Interviewer: The target is the bacterial ATP-dependent DNA helicase RecG: MDALTSLIGNQSLLKIFKTEQIIHDIVATIDNLPGPRAPMSVMPVEPARGKFIIEKTKGTIGIDQQNAIRYTPYVRLAESLDAKKLVELYVRLYPLFQQSYEELGYPGKYFNDRLMVAIDDLLAAPEFSKQIKLEQPKYYYQYADPDIESLSIGQRILVRIGIDNEMLIKNKIREIKQELIHHMHKIGTSDVR

The starting minibinder is: MTLEEYFEDFALIIADHEDFFSDSDFEEIEKRLDEIHNADYKGEDDLEKSADEFYEFLKRLIQ

Here is the predicted structure of the unmutated complex.
């Protein structure tokens, strides 16, 4: 916890994190992000406050633009992170990440390879400037565009939080990727030579 | 709360977490919502009890 407080610089933002088994939860989350579905229980952070905000106008259903405000604490956290310090901490703790990954069911596989897959998948998320349309065929809402429904978990999250938030998060992810590449020789990976 | 009001509240909760529900989760969700939607209620307490059971089910899926 003290290392996280030093990295984040704001103890009230630490309340977003679920504090138990954080490395295991991060590893499980990273492993699930490029896939189609994952249980919520593995997420290392608490859900966004408030209720999902929709807009119904003349037979059209869409995500209300104010829904993006619910994600502000998470975006502020991401913006506050120093990518170099974050990656230096990750490298120092890497044996714990790797051990957790193997315990998850991947003996002999490198967690950092999976992390890079997840990063590239997030960066490939589409950026929609127009309102995201929904439909309600029976009881619950779903994305009207089947291409959005077919995205990975991580990509759907980035679309749902709004384009401004998505762009801010992607900028941070690019910074992290650059630092990871710089430190790659210190981490186990299948990319030798 | 009316049945319609409960169902809108259910829909908003489900929308917040839909990216984390499996296909089998959605099958169970729809089955339970069909049961609640089609039941004959003998009073407001009867509906509230059914809704509370569904809220508890959602909590288990989310947590």
């Amino acid at each position: 916890m003290d290392a996280l407080t030093s990295l984040i610089g704001n103890q009230s933002l630490l309340k977003i994190f679920k504090t138990e088994q954080i490395i295991h939860d991060i590893v499980a989350t990273i492993d699930n992000l490029p896939g189609p579905r994952a249980p919520m229980s593995v997420m290392p952070v608490e859900p966004a406050r408030g209720k999902f905000i929709i807009e119904k106008t003349k037979g059209t259903i869409g995500i209300d633009q104010q829904n993006a405000i619910r994600y502000t604490p998470y975006v502020r956290l991401a913006e506050s992170l120093d990518a170099k310090k974050l990656v230096e901490l990750y490298v120092r703790l890497y044996p714990l990440f790797q051990q957790s990954y193997e315990e998850l069911g991947y003996p002999g596989k490198y967690f950092n390879d999976r992390l890079m897959v997840a990063i590239d998948d997030l960066l490939a998320a589409p950026e929609f400037s127009k309102q995201i349309k929904l439909e309600q065929p029976k009881y619950y809402y779903q994305y009207a565009d089947p291409d959005i429904e077919s995205l990975s978990i991580g990509q759907r999250i980035l679309v749902r939080i709004g384009i401004d938030n998505e762009m801010l998060i992607k900028n941070k992810i690019r910074e992290i990727k650059q630092e990871l590449i710089h430190h790659m020789h210190k981490i186990g990976t299948s990319d030798v030579r | 709360m009316t049945l319609e009001e409960y169902f809108e509240d259910f829909a908003l909760i489900i929308a917040d977490h839909e990216d984390f529900f499996s296909d089998s989760d959605f099958e169970e969700i729809e089955k339970r919502l069909d049961e609640i939607h089609n039941a004959d209620y003998k009073g407001e307490d009867d509906l509230e009890k059914s809704a509370d059971e569904f809220y508890e089910f959602l909590k288990r899926l989310i947590q």

How does it sit?

Designer: Its first helix runs along the target's Phe52, Tyr141, Arg156 and Arg160, while its second meets Lys138, Tyr139 and Tyr140. All structures and binding changes here are computed, not measured. Mutations are in the binder, and their contact partners belong to the target. Each step is compared with the best design so far, the reference.

Interviewer: First come Phe7Thr, Asp16Trp and Glu18Thr. Phe7 rests on Tyr139, Asp16 touches Phe52 and pairs with Arg70, and Glu18 lies near Glu149. Which way does binding move?

Designer: Downward, in the prediction. Trp16 adds packing but gives up the salt bridge, and Thr7 hardly reaches Tyr139. Either loss could matter.

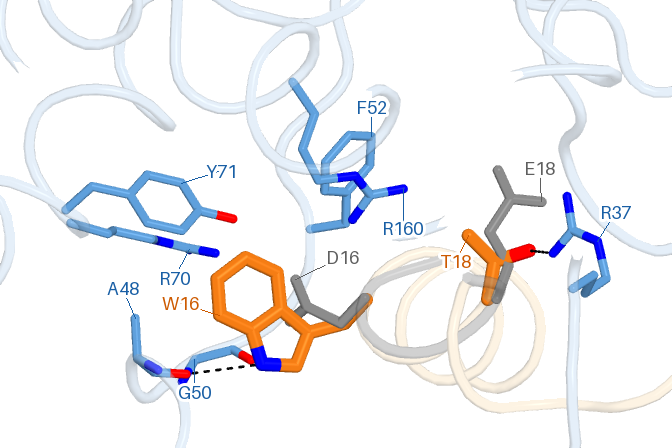
Asp16Trp and Glu18Thr near Arg37, Phe52 and Arg70, with old side chains gray, new ones orange and target residues blue. Here and below, any dashes link polar atoms that lie close in one sampled model; the description keeps to bonds found in a majority of the models.

Interviewer: Asp16Val comes with Phe20Tyr, where Phe20 lies against Met40, Met43 and Ile157. Gain or loss?

Designer: A predicted loss. Val16 cannot pair with Arg70, and Tyr20 trades Ile157 for Ile153, bringing a hydroxyl to a greasy patch that may not suit it.

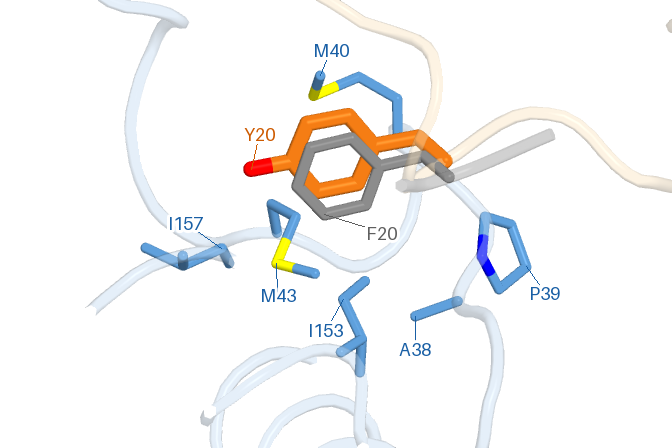
Phe20Tyr among Met40, Met43, Ile153 and Ile157.

Interviewer: Phe7Met and Phe21Tyr change the Tyr139 contact and a loop residue whose backbone bonds to Arg37. Favourable?

Designer: Favourable, as modelled, and this becomes the reference. Both contacts persist and Leu12 picks up Tyr141, but packing is lost elsewhere, so the contacts don't explain the gain.

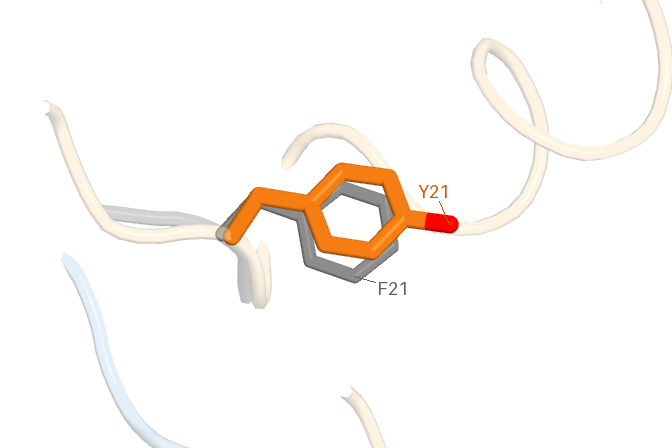
Phe21Tyr, with no target residue near enough to draw.

Interviewer: Leu12 covers Ile54 and Tyr141, and Asp19 pairs with Arg156 and Arg160. Do Leu12Pro and Asp19His hurt?

Designer: Yes, predicted binding suffers. His19 forfeits both salt bridges, and Glu8 loses Lys56 and Tyr141, perhaps because proline distorts the first helix.

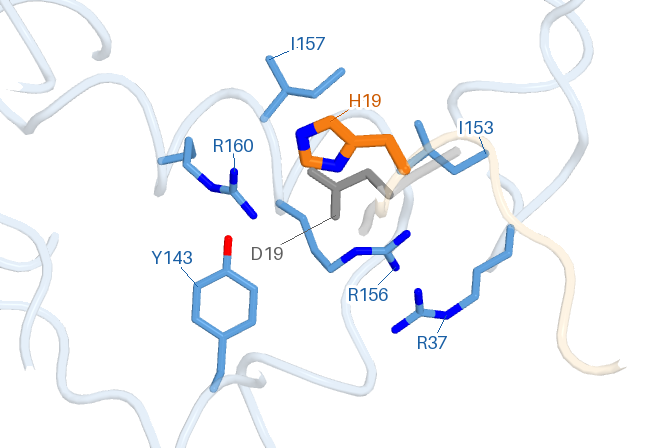
Asp19His beside Arg156, Ile157 and Arg160.

Interviewer: In the second helix, Ile29 touches Tyr140, and Asp34 engages Lys138 and Tyr139. Is Ile29Met with Asp34Asn worth pursuing?

Designer: No, it is expected to bind worse. Met29 finds no stable partner, and neutral Asn34 keeps Tyr139 but loses the Lys138 salt bridge.

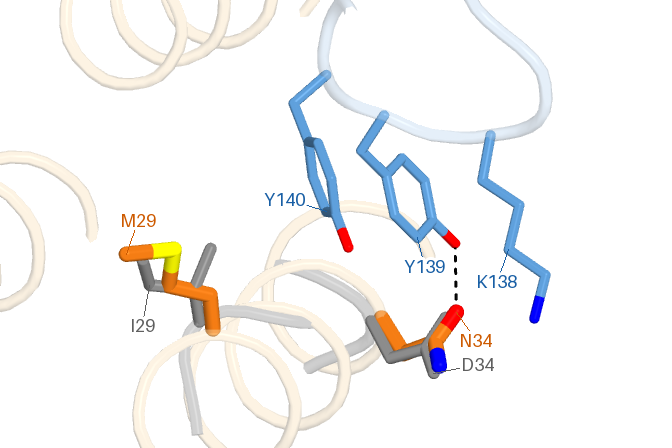
Asp34Asn and Ile29Met near Lys138, Tyr139 and Tyr140.

Interviewer: Asp16Leu alters Arg70's partner, and Gln63Asp a terminal residue that grazes Ser41. Should affinity increase?

Designer: No, a decrease is expected. Leu16 keeps only Phe52. Position 63 stays peripheral, so the missing salt bridge is the likelier cause.

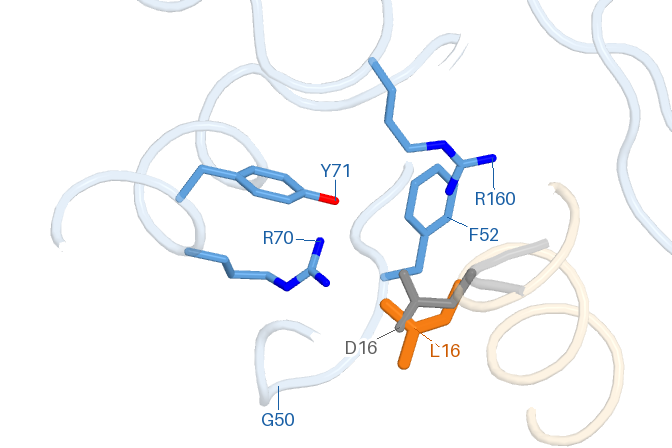
Asp16Leu near Phe52 and Arg70.

Interviewer: Asp9 pairs with Lys51, and Tyr21's backbone bonds to Arg37. Which direction for Asp9Tyr with Tyr21Glu?

Designer: Sharply downward, by prediction. Tyr9 merely leans on Lys51, and Glu21 loses the backbone bond. Removing the ring might also unsettle the binder's loop.

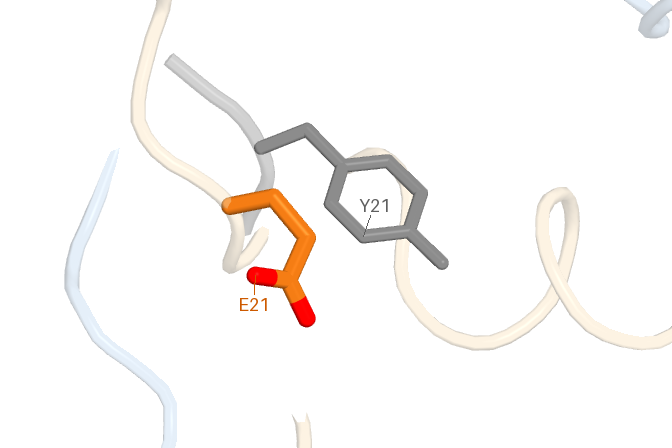
Tyr21Glu, with no target residue within drawing range.

Interviewer: Glu18 touches Tyr143 and pairs with Arg160, near Glu149, while the binder's His37 rests on Tyr139. Are Glu18Tyr and His37Tyr a gain or a loss?

Designer: A predicted gain, and both carry forward. Tyr18 packs against Tyr140, Gln142 and Tyr143 and hydrogen-bonds to Glu149, plausibly turning repulsion into attraction. Tyr37 keeps Tyr139, and its share of the credit is unknown.

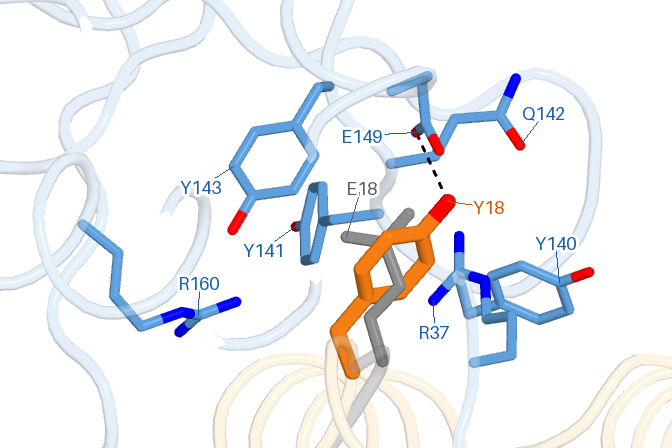
Glu18Tyr among Tyr140, Gln142, Tyr143 and Glu149.

Interviewer: Tyr21 now only brushes Arg37 and Ala38, and Asp34 still holds Lys138 and Tyr139. Are Tyr21Asp and Asp34Ile favourable?

Designer: Strongly unfavourable in the model, which finds no reliable placement. Isoleucine cannot make Asp34's polar bonds, and an acid again replaces the loop's ring. Either might be responsible.

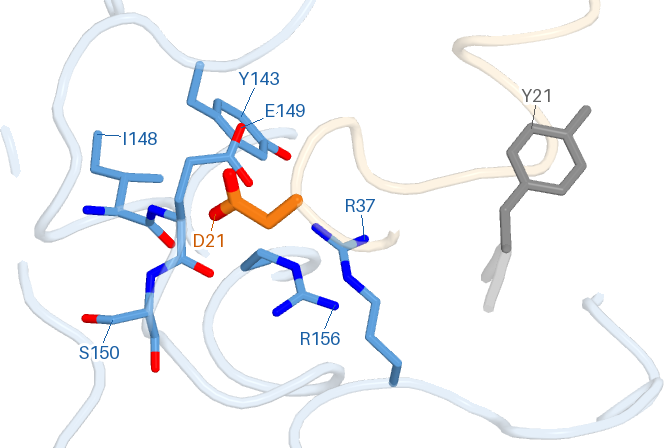
Tyr21Asp laid onto the reference's pose, near Arg37, Glu149 and Arg156.

Interviewer: Asp16 meets Phe52 and Arg70, Ser22 touches Pro39, and Phe26 touches Tyr140. Do Asp16Arg, Ser22Val and Phe26Ser hurt?

Designer: Yes, badly, in the prediction, and the binding position becomes uncertain. Arg16 would presumably repel Arg70, and serine offers Tyr140 little surface.

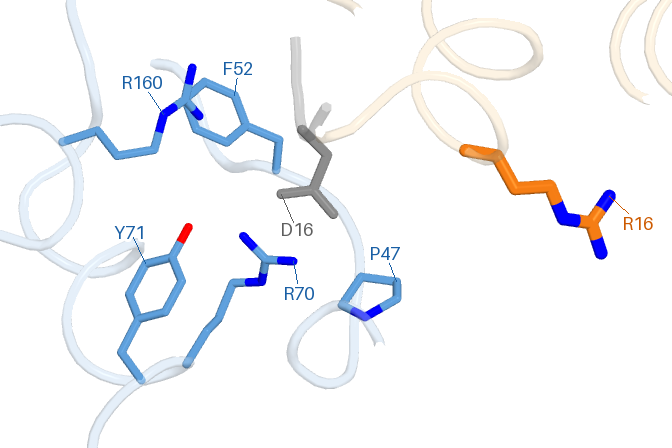
Asp16Arg superimposed on the reference's pose, near Phe52 and Arg70.

Interviewer: Tyr18 sits against Tyr143 and Glu149, Phe26 against Tyr140, and Glu30 pairs with Lys138. Are Tyr18Gln, Phe26Leu and Glu30Asp worth pursuing together?

Designer: No, modelled binding is weaker. Leu26 still reaches Tyr140, but that is also Gln18's only remaining partner, and Asp30 seems too short for the salt bridge.

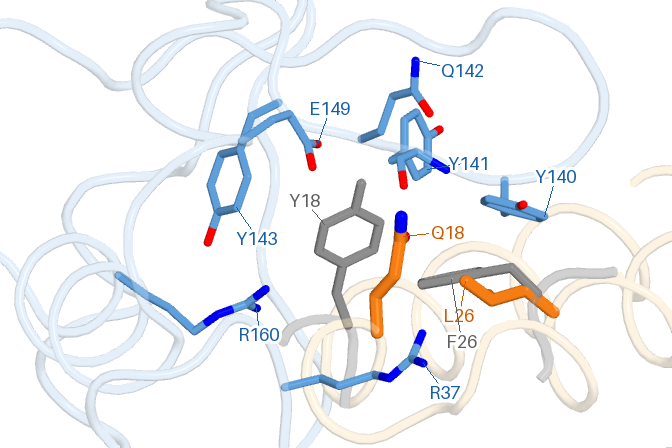
Tyr18Gln and Phe26Leu near Tyr140, Tyr143 and Glu149.

Interviewer: Asp19 bonds to Tyr143, Arg156 and Arg160, and Phe20 covers Ile153 and Ile157. Would Asp19Thr with Phe20Leu raise affinity?

Designer: No, a drop is expected. Thr19 loses those bonds, and Leu20 touches only Met43. Smaller side chains probably leave this site underfilled.

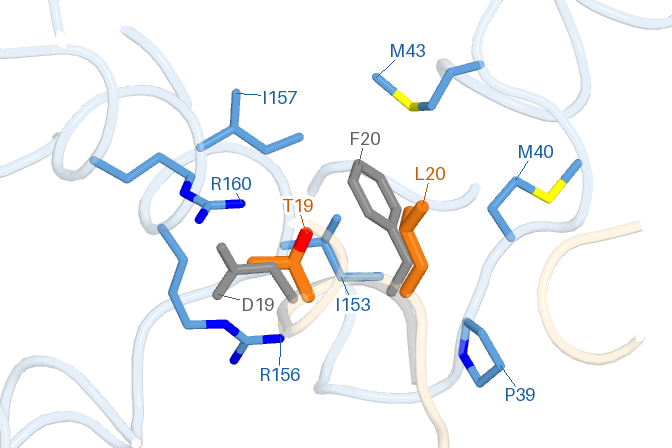
Asp19Thr and Phe20Leu near Met43, Ile153, Arg156 and Arg160.

Interviewer: Asp19Tyr changes the same arginine partner, alongside Glu8Asn, where Glu8 holds Lys56 and Tyr141. Up or down?

Designer: Far down, as computed. Asn8 makes no lasting contact. Tyr19 packs widely and hydrogen-bonds to Tyr143 and Arg160, but that apparently cannot offset the salt bridges lost at both positions.

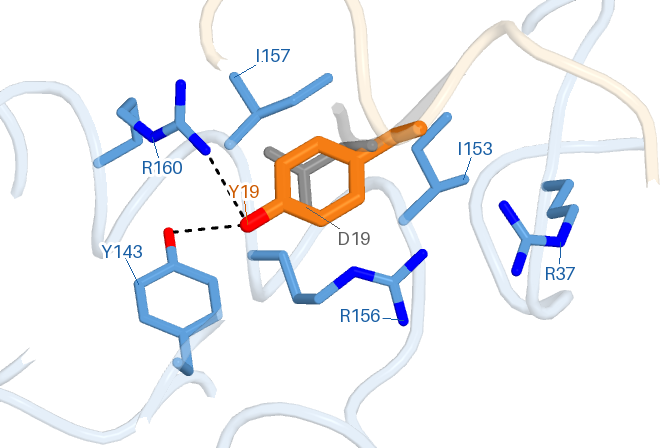
Asp19Tyr among Tyr143, Ile153, Arg156 and Arg160.

Interviewer: Glu8Tyr, Asp16Tyr and Glu30Leu replace the partners of Lys56, Arg70 and Lys138. Gain or loss?

Designer: A heavy predicted loss, with no trustworthy pose. Removing three charge pairs at once is the likely reason.

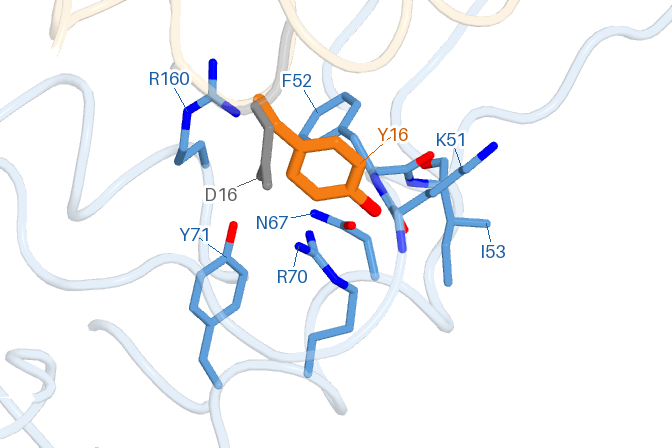
Asp16Tyr overlaid on the reference's pose, near Phe52 and Arg70.

Interviewer: Ala15 sits on Phe52 and Tyr141, Phe20 on Ile153 and Ile157, and Ile29 on Tyr140. Are Ala15Gln, Phe20Tyr and Ile29Val favourable?

Designer: Unfavourable, the model says. All three keep their partners, though Asp16 slips off Phe52. The contacts give no clear explanation.

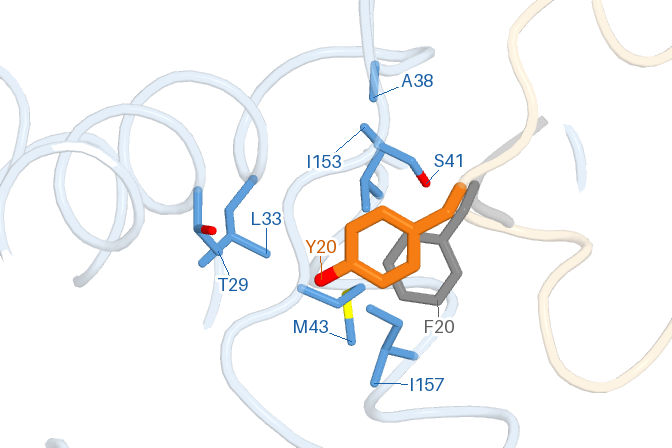
Phe20Tyr near Met43, Ile153 and Ile157.

Interviewer: His17 skims Pro47, Asp19 holds Tyr143 and both arginines, and Tyr21 skims Arg37. Do His17Phe, Asp19Glu and Tyr21Phe hurt?

Designer: No, they are predicted to help, giving a new reference. Phe17 packs on Met40 and Pro47, Glu19 keeps both salt bridges while adding packing on Ile153 and Arg160, and Phe21 stays peripheral. More nonpolar contact with the charge preserved may explain it, though no mutation is isolated.

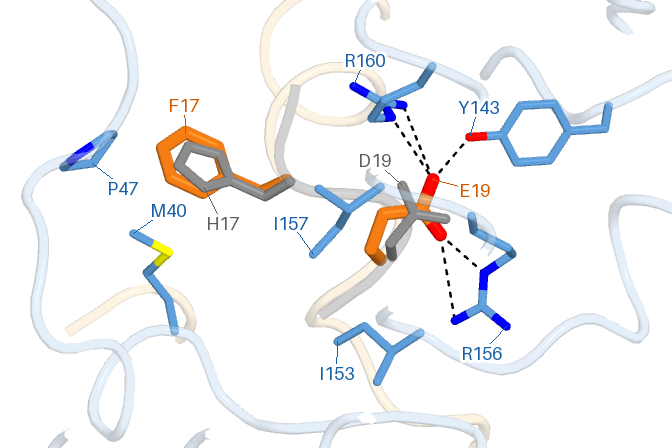
Asp19Glu and His17Phe near Met40, Pro47, Arg156 and Arg160.

Interviewer: Asp9 pairs with Lys51, and Ala15 rests on Phe52. Is Asp9Ile with Ala15Glu worth pursuing?

Designer: No, it is predicted to bind far worse. Glu15 gains a salt bridge to Arg160, but Ile9 loses the one to Lys51. Tyr18 also leaves Tyr140, possibly through crowding at position 15.

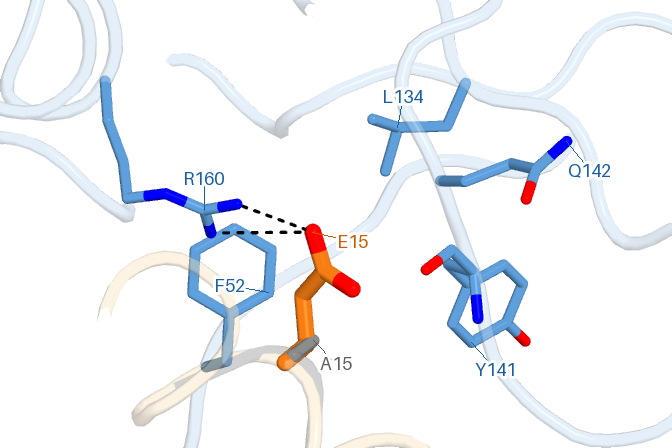
Ala15Glu near Phe52, Tyr141 and Arg160.

Interviewer: Which design is best overall?

Designer: The one combining Phe7Met, His17Phe, Glu18Tyr, Asp19Glu and His37Tyr, with position 21 back to phenylalanine. It is predicted to bind far better than the start, with a confidently modelled interface.

Its sequence is: MTLEEYMEDFALIIADFYEFFSDSDFEEIEKRLDEIYNADYKGEDDLEKSADEFYEFLKRLIQ

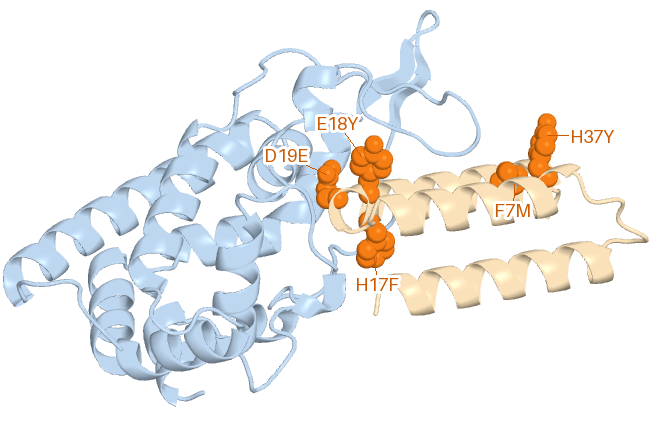
The final complex, target pale blue and binder pale orange, with side chains that differ from the start as orange spheres.

Interviewer: What does this target want from a binder?

Designer: The predictions favour acids facing its positive charges: Asp9 for Lys51, Asp16 for Arg70, Glu19 for Arg156 and Arg160, and Glu30 and Asp34 for Lys138, plus Glu8 against Tyr141. They also favour rings: Phe17 by Met40 and Pro47, Tyr18 by Tyr143 and Glu149, Phe20 on the methionine and isoleucine patch, and Phe26 on Tyr140. Met7 and Tyr37 cover Tyr139.

They argue against trading those acids for bulk, enlarging Ala15, and placing proline at 12, tyrosine at 20 or an acid at 21. Since mutations always come in groups, each of these preferences is an inference.